# Mutations in a minibinder against UPF0235 protein AB198_00365

Target, UPF0235 protein AB198_00365 from the Patescibacteria group (possibly one domain of it): MRIVVKVKPSSKKEGVERLTQSTLDLGLSKEMDVYKVLVKEPPVDGKVNRAVVKALSEYFEVSPSLITLIKGETSKNKVFEILK

Starting minibinder, 74 residues: GPSISQYFVLEAPQSEEEYKEQLEDSKEELRKLNAVEEDFKKIERIVKEFYELVKKEGIKNKYVLFEIPIELNN

Predicted starting complex, target first:
């Protein structure tokens, strides 16, 4: 399963929220599940990425080893693959 | 040449301030990738069109997802 993650770093709250995709047709929308992930870590890429993996692991109840960053190493818009 | 697809998630901006913030954030993402002027024009158009639609339709708590292919090299 591949998901898109919008990361909000340096947040006062931690959490994972599944976003509701717009039904608006701009001709650009893709059919992938999108999650907003709030992390307390600053936008130092290594720290944010590890915090996001931990948050997704807890949310989906899967081992962190089954969660792989596919795209967006330095971006707030990331793609992860989750096995299972 | 080879390219990478950069994904963008736009949340429905509820004010001009949110629209401008999201536009600048999107441009910063493109700068990190050394995107060309055409890509900046695409992102400006998409972000503006979405905000206009949000205002027209009264949209809340929605997002759009899109992808821009960015050429990696010379």
């Amino acid at each position: 399963m591949r998901i898109v993650v919008k990361v909000k770093p340096s947040s006062k709250k931690e959490g994972v929220e599944r976003l509701t995709q717009s039904t608006l047709d701009l001709g650009l929308s893709k059919e992938m599940d999108v999650y907003k992930v709030l992390v307390k870590e600053p936008p130092v890429d290594g720290k944010v990425n590890r915090a996001v993996v931990k948050a997704l692991s807890e949310y989906f109840e899967v081992s962190p080893s089954l969660i792989t960053l596919i795209k967006g190493e330095t971006s707030k818009n990331k793609v992860f693959e989750i096995l299972k | 040449g080879p390219s990478i697809s950069q994904y963008f998630v736009l949340e429905a901006p509820q004010s001009e301030e949110e629209y401008k913030e999201q536009l600048e954030d999107s441009k910063e993402e493109l700068r990190k990738l050394n995107a060309v002027e055409e890509d900046f024009k695409k992102i400006e158009r998409i972000v503006k069109e979405f905000y206009e639609l949000v205002k027209k339709e009264g949209i809340k708590n929605k997002y759009v997802l899109f992808e821009i292919p960015i050429e990696l090299n010379n």

All structures and effects on binding were computed with a model rather than measured.

The site on the target combined strands and loops. The strands presented nonpolar Val4, Val34 and Val79 among Lys6, Lys8, Lys36, Lys71 and Asn77. A long loop from Leu19 to Met32 carried Leu24, Leu26, Leu28 and Lys30, while another loop carried polar Thr74, Ser75 and Lys76.

The starting binder met this surface with Gln6, Tyr7, Val9 and Glu11 on strand 1, and Tyr63 through Glu67 on strand 2. Its helix 1 reached the target's polar loop through Glu29 and Lys32, and its helix 2 laid Ile46, Phe50 and Leu53 against the leucines of the long loop. Each trial mutated the best binder so far, called the baseline, and was compared with it.

## The strand face and its flanking loops

Trial 1, Val9Tyr + Leu53Glu, was predicted to bind far more weakly than the starting design, which remained the baseline. Binder Val9 had rested against target Lys6 and Val34, with backbone hydrogen bonds to Lys6 and Asn77. Binder Leu53, on helix 2, had covered target Leu24.

The mutant could not be placed reliably on the target, so its contacts were unknown. A tyrosine ring may have crowded the space that held valine, and a charged glutamate would be a poor partner for leucine, but the trial did not separate these possibilities.

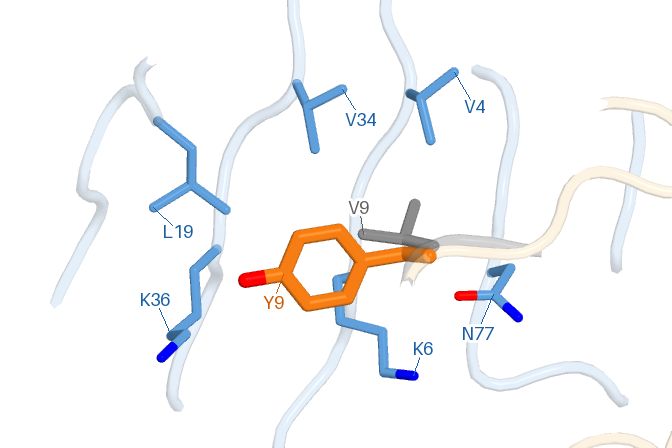
Val9Tyr, with the old side chain in gray, the new one in orange, and target Val4, Lys6, Leu19, Val34, Lys36 and Asn77 in blue. Only one of the repeated predictions is pictured each time, with dashes for its possible hydrogen bonds; the description keeps to bonds found in a majority of the models.

In trial 2, Asp25Glu came out ahead in the prediction and became the baseline. On binder helix 1, Asp25 had made no lasting contact with the target. Glu25 formed salt bridges with target Lys6 and Lys76 and lay against Lys76, while binder Glu11 gained a salt bridge to target Lys8. The charge was unchanged, so the likely advantage was reach: an extra methylene brought the carboxylate within range of the lysines.

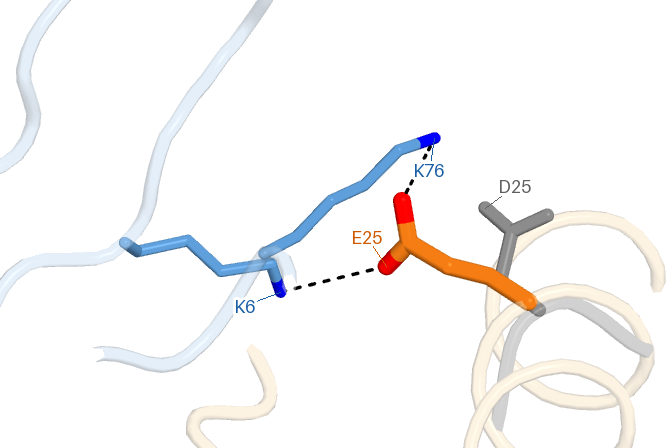
Asp25Glu beside target Lys6 and Lys76.

Trial 3, Lys42Glu + Lys62Glu, gave a predicted gain, and both mutations were carried forward. Binder position 42, on helix 2, had no persistent target contact as either residue. In the binder loop before strand 2, Lys62 had only grazed target Gln21 and Ser22, whereas Glu62 settled against Ser22 and hydrogen-bonded to it. That bond may have helped, as may a more negative binder facing a lysine-rich site. Neither mutation was tested alone, so the credit belonged to the pair.

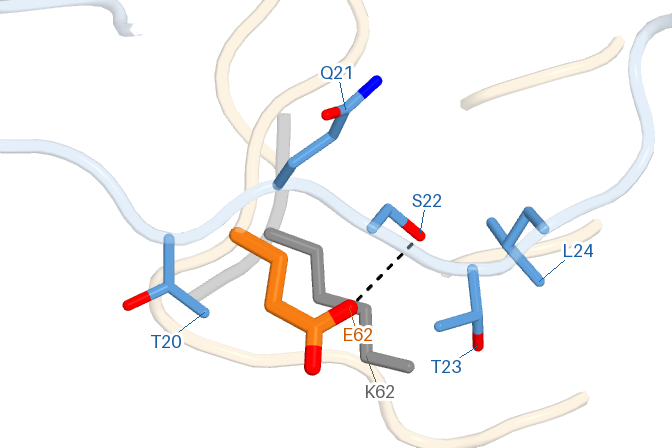
Lys62Glu with the target loop from Thr20 to Leu24.

## The binder strands around target Val34

Tyr63Leu, in trial 4, scored below the baseline and was dropped. On binder strand 2, Tyr63 had contacted target Leu19, Thr20, Gln21 and Val34, paired its backbone with Thr20 and Ser22, and hydrogen-bonded to the backbone of Met32. Leu63 kept all of this except the Met32 bond. Elsewhere, binder Glu11 and Glu25 lost their packing against target Lys36 and Lys76, respectively. These losses may have contributed, but so may backbone preference, since leucine favors strands less than tyrosine does.

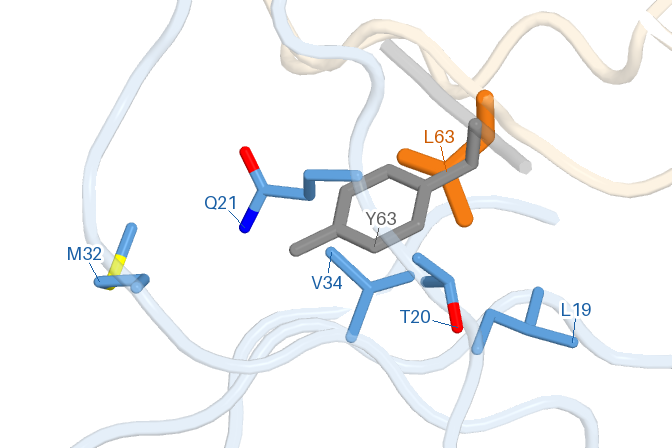
Tyr63Leu among target Leu19, Thr20, Gln21, Met32 and Val34.

Trial 5, Val9Asn, brought a large predicted loss and was not kept. On binder strand 1, Asn9 still touched target Lys6 and Val34 and held the backbone hydrogen bond to Lys6, but the one to Asn77 disappeared. Binder Glu25 lost its salt bridge to target Lys6. Binder Glu11 exchanged its bridge to target Lys8 for one to Lys6, and its packing moved from Lys36 to Leu19.

Binder Tyr63 did gain a hydrogen bond to the backbone of target Val34. The likely problem was a polar amide, which is costly to remove from water, sitting where a nonpolar, strand-favoring valine had fitted.

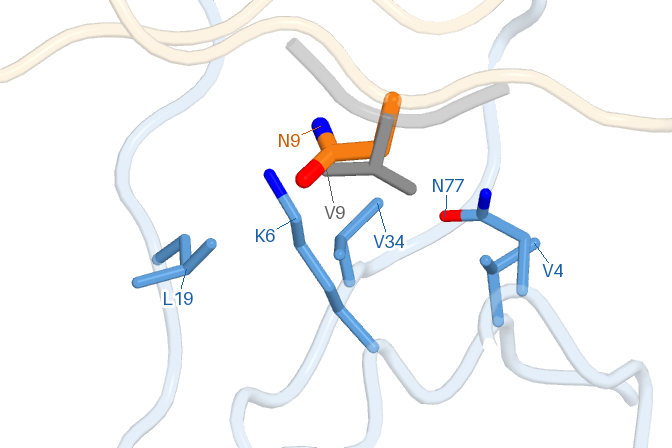
Val9Asn with target Val4, Lys6, Leu19, Val34 and Asn77.

With Leu65Arg in trial 6, predicted binding was much weaker, and the baseline stood. Binder Leu65, on strand 2, had nestled against target Val4, Lys30 and Val34 and shared a backbone hydrogen bond with Lys30. Arg65 kept those neighbors and also reached target Glu31 and Met32, but lost the bond. Binder Tyr7 gained contact with target Val4, while binder Glu25 no longer lay against target Lys76. Touching more residues did not help, probably because a charge now sat against the target's valines.

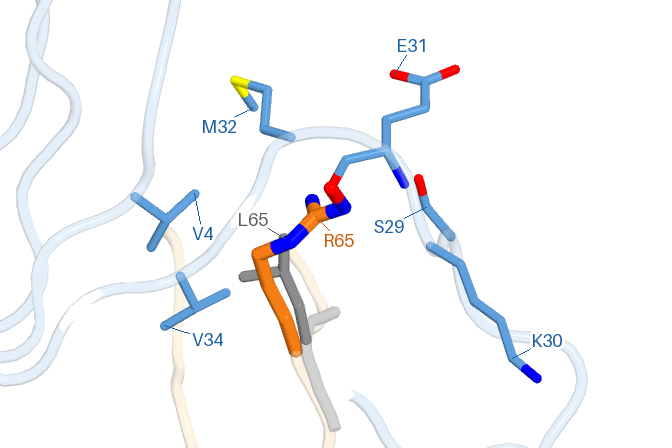
Leu65Arg with target Val4, Val34 and Ser29 through Met32.

Trial 7, Leu65Glu, also fell far behind in the prediction and was discarded. Binder Glu65 still touched target Val4 and Val34 but lost both its packing and its backbone bond with Lys30. Binder Glu11 gained a salt bridge to target Lys6, while some contacts from binder Glu11, Glu25 and Glu29 to target Lys36 and Lys76 disappeared. Since both charges fared badly, this spot appeared to need a nonpolar side chain, despite the neighboring lysine.

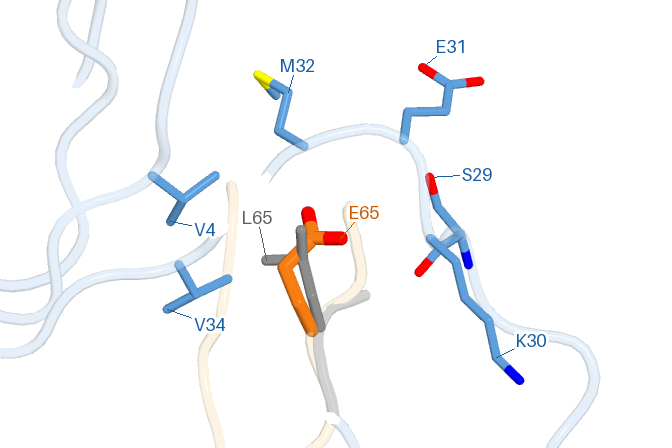
Leu65Glu with target Val4, Val34 and Ser29 through Met32.

## Along the target's leucine-rich loop

Glu49Ile, in trial 8, left predicted binding about the same and was not adopted. On binder helix 2, both glutamate and isoleucine only brushed target Leu26. A nonpolar side chain generally helps when it buries surface, and this one apparently sat too far from the leucine to do so.

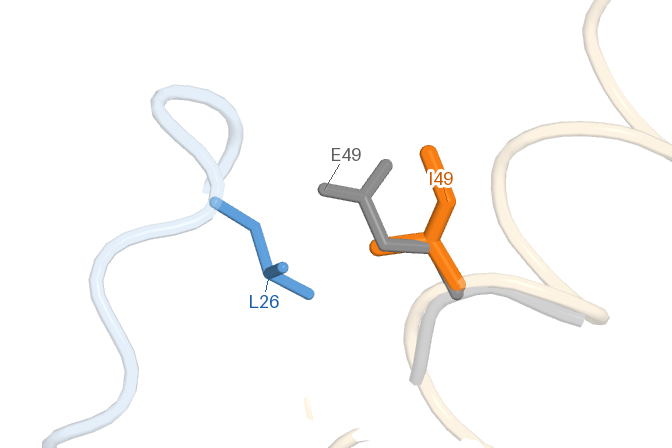
Glu49Ile near target Leu26.

Trial 9, Tyr63Val, was predicted to bind more tightly and became the baseline. Binder Val63 kept the backbone pairing with target Thr20 and Ser22 and stayed against Leu19 and Gln21. It gave up the packing with Thr20 and Val34 and the hydrogen bond to Met32. Binder Glu11, Glu25 and Val64 also lost packing against target Lys36, Lys76 and Leu26, respectively.

The contacts did not explain the gain. Valine shared the losses seen with leucine in trial 4, so those losses alone could not account for that earlier result. One reading that fitted all three residues was that beta-branched valine best supported the extended backbone needed for pairing, and leucine least.

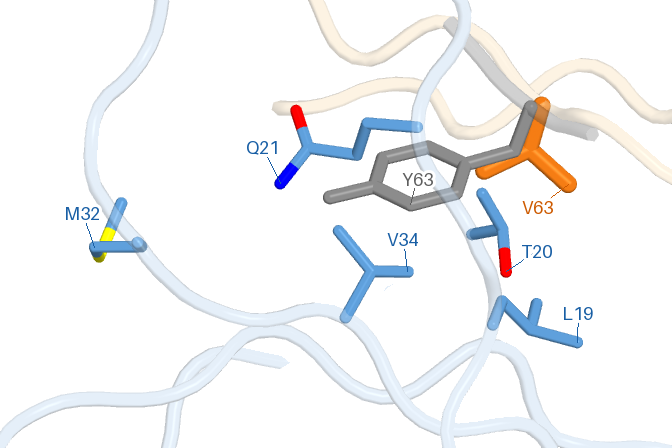
Tyr63Val among target Leu19, Thr20, Gln21, Met32 and Val34.

In trial 10, Phe66Val scored about level with the baseline, and phenylalanine stayed. Both side chains, on binder strand 2, leaned on target Leu28. A smaller nonpolar group seemed sufficient for this contact, with no evident need for the ring.

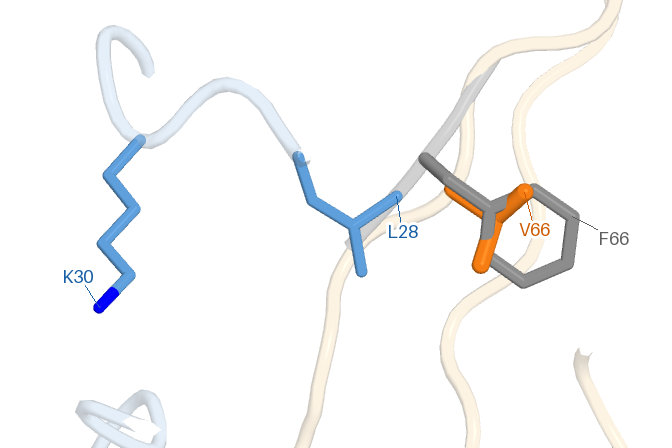
Phe66Val beside target Leu28 and Lys30.

## The binder strands and the loop before strand 2

Glu11Lys, in trial 11, was predicted to bind more weakly and was set aside. On binder strand 1, Glu11 had formed salt bridges with target Lys8 and Lys36, whereas Lys11 found no stable partner. The reversal probably replaced attraction with repulsion at this positively charged patch.

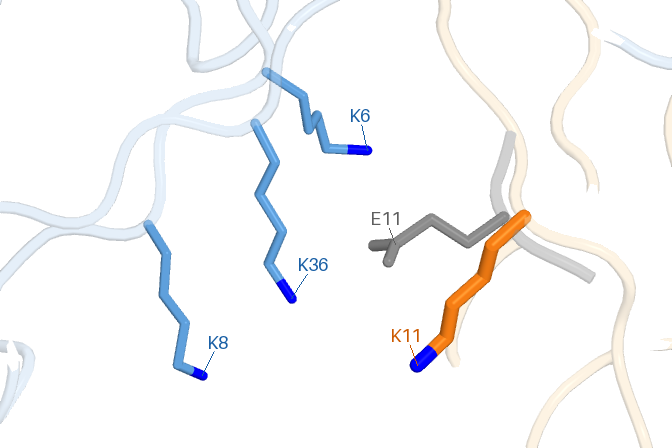
Glu11Lys with target Lys6, Lys8 and Lys36.

Trial 12, Phe8Tyr + Ile59Val, came out far behind in the prediction, and neither mutation was kept. Binder position 8, on strand 1, skimmed target Asn77 before and after, and binder loop position 59 stayed against target Leu24. Elsewhere, binder Gln6 lost its hydrogen bond to target Ser75 and binder Glu25 its salt bridge to target Lys6, although binder Val63 gained contact with target Val34.

The local contacts offered no explanation for so large a loss. The added hydroxyl or the shortened side chain may have disturbed the binder's own packing, but neither could be singled out.

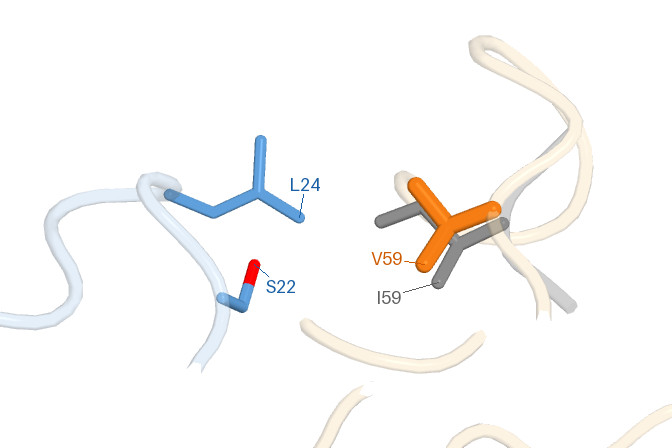
Ile59Val beside target Ser22 and Leu24.

Trial 13 repeated Leu65Glu, now with Val63 in the binder, and again gave a large predicted loss that left the baseline unchanged. Binder Glu65 remained against target Val4 and Val34 but lost contact with Lys30. Target Lys6 switched its salt bridge from binder Glu25 to Glu11, and binder Val64 regained contact with target Leu26. This baseline already lacked the backbone bond to target Lys30, which strengthened the inference that the main cost was a charge on a nonpolar patch.

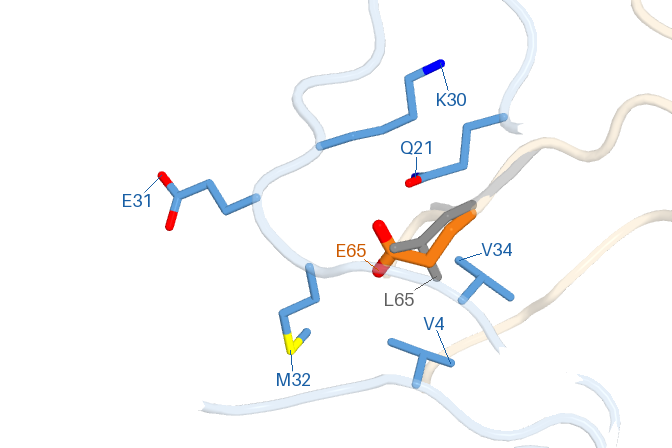
Leu65Glu with target Val4, Gln21, Lys30, Glu31, Met32 and Val34.

## The binder helices and strand 2

Asp39Asn, in trial 14, made no appreciable difference to predicted binding and was not retained. Neither residue, on binder helix 2, engaged the target consistently. Target Lys71 gained a hydrogen bond from binder Ser5 and a salt bridge with binder Glu67, but these indirect changes brought no evident benefit.

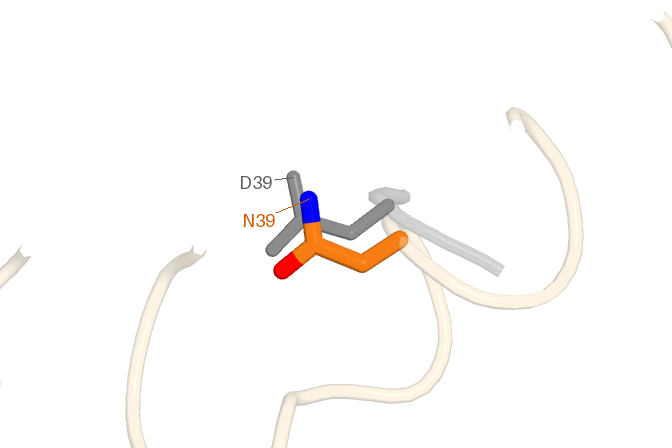
Asp39Asn, with no target residue near enough to be drawn.

Trial 15, Glu29Asp, came out roughly even in the prediction, so glutamate remained. On binder helix 1, both acids sat against target Ser75 and hydrogen-bonded to it. Side-chain length had mattered at binder position 25, but here the shorter acid could apparently reach its partner just as well.

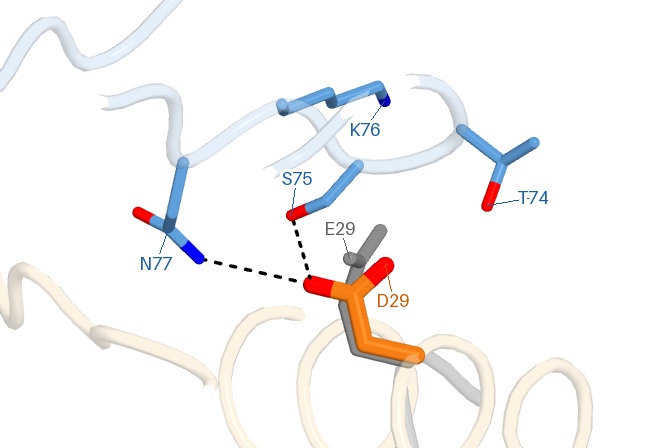
Glu29Asp with target Thr74, Ser75, Lys76 and Asn77.

With Ile68Leu in trial 16, predicted binding was essentially unchanged, and the baseline stood. Neither isomer, on binder strand 2, held a contact with the target. Target Lys71 picked up a hydrogen bond with the backbone of binder Ser5 and a salt bridge with binder Glu67. As in trial 14, new contacts at that lysine came without a predicted gain.

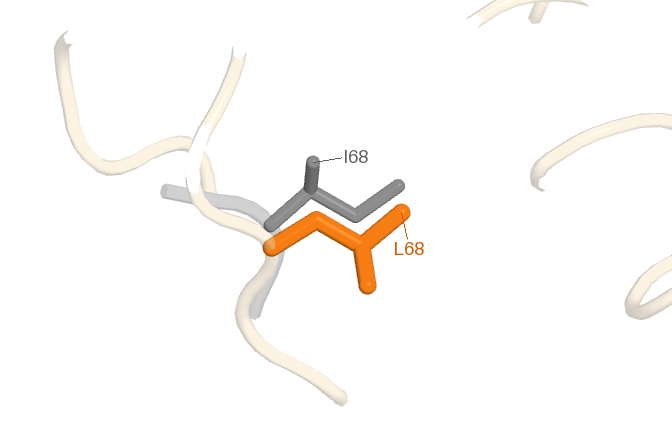
Ile68Leu, with no target residue close enough to be shown.

## The whole interface

The best design was the one from trial 9, carrying Asp25Glu + Lys42Glu + Lys62Glu + Tyr63Val. It was predicted to bind far more tightly than the starting design, and its interface was modelled with confidence.

Final sequence: GPSISQYFVLEAPQSEEEYKEQLEESKEELRKLNAVEEDFKEIERIVKEFYELVKKEGIKNEVVLFEIPIELNN

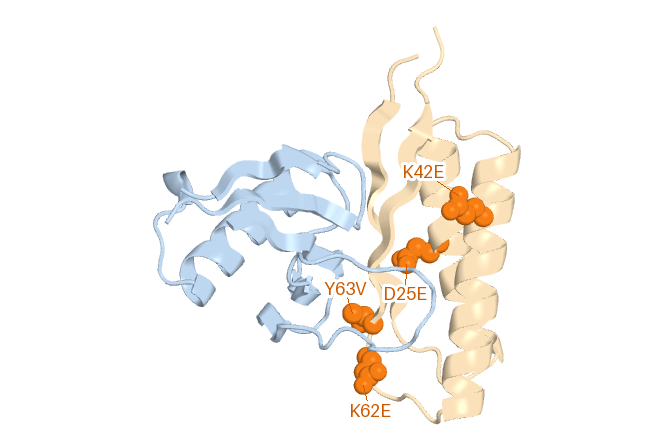
The final complex, with the target in pale blue, the binder in pale orange, and side chains that differ from the start as orange spheres.

The predictions favored a nonpolar center on the binder strands, with Val9 against target Lys6 and Val34, and Leu65 against target Val4, Lys30 and Val34. At binder position 63, whose backbone paired with target Thr20 and Ser22, they preferred valine to tyrosine and tyrosine to leucine. Binder Ile46, Phe50, Leu53, Ile59 and Phe66 covered the target's loop leucines, and position 66 also accepted valine. Binder Gln6, Tyr7 and Lys32 made further contacts but were never varied.

Around that center, the predictions favored acids that could reach their partners: binder Glu25 for target Lys6 and Lys76, binder Glu11 for target Lys8 and Lys36, and either acid at binder position 29 for target Ser75. Binder Glu62, which bonded to target Ser22, was favored together with Glu42.

The binder changes to avoid, by these predictions, were either charge at position 65, asparagine at 9, lysine at 11 and leucine at 63, along with the pairs Val9Tyr + Leu53Glu and Phe8Tyr + Ile59Val.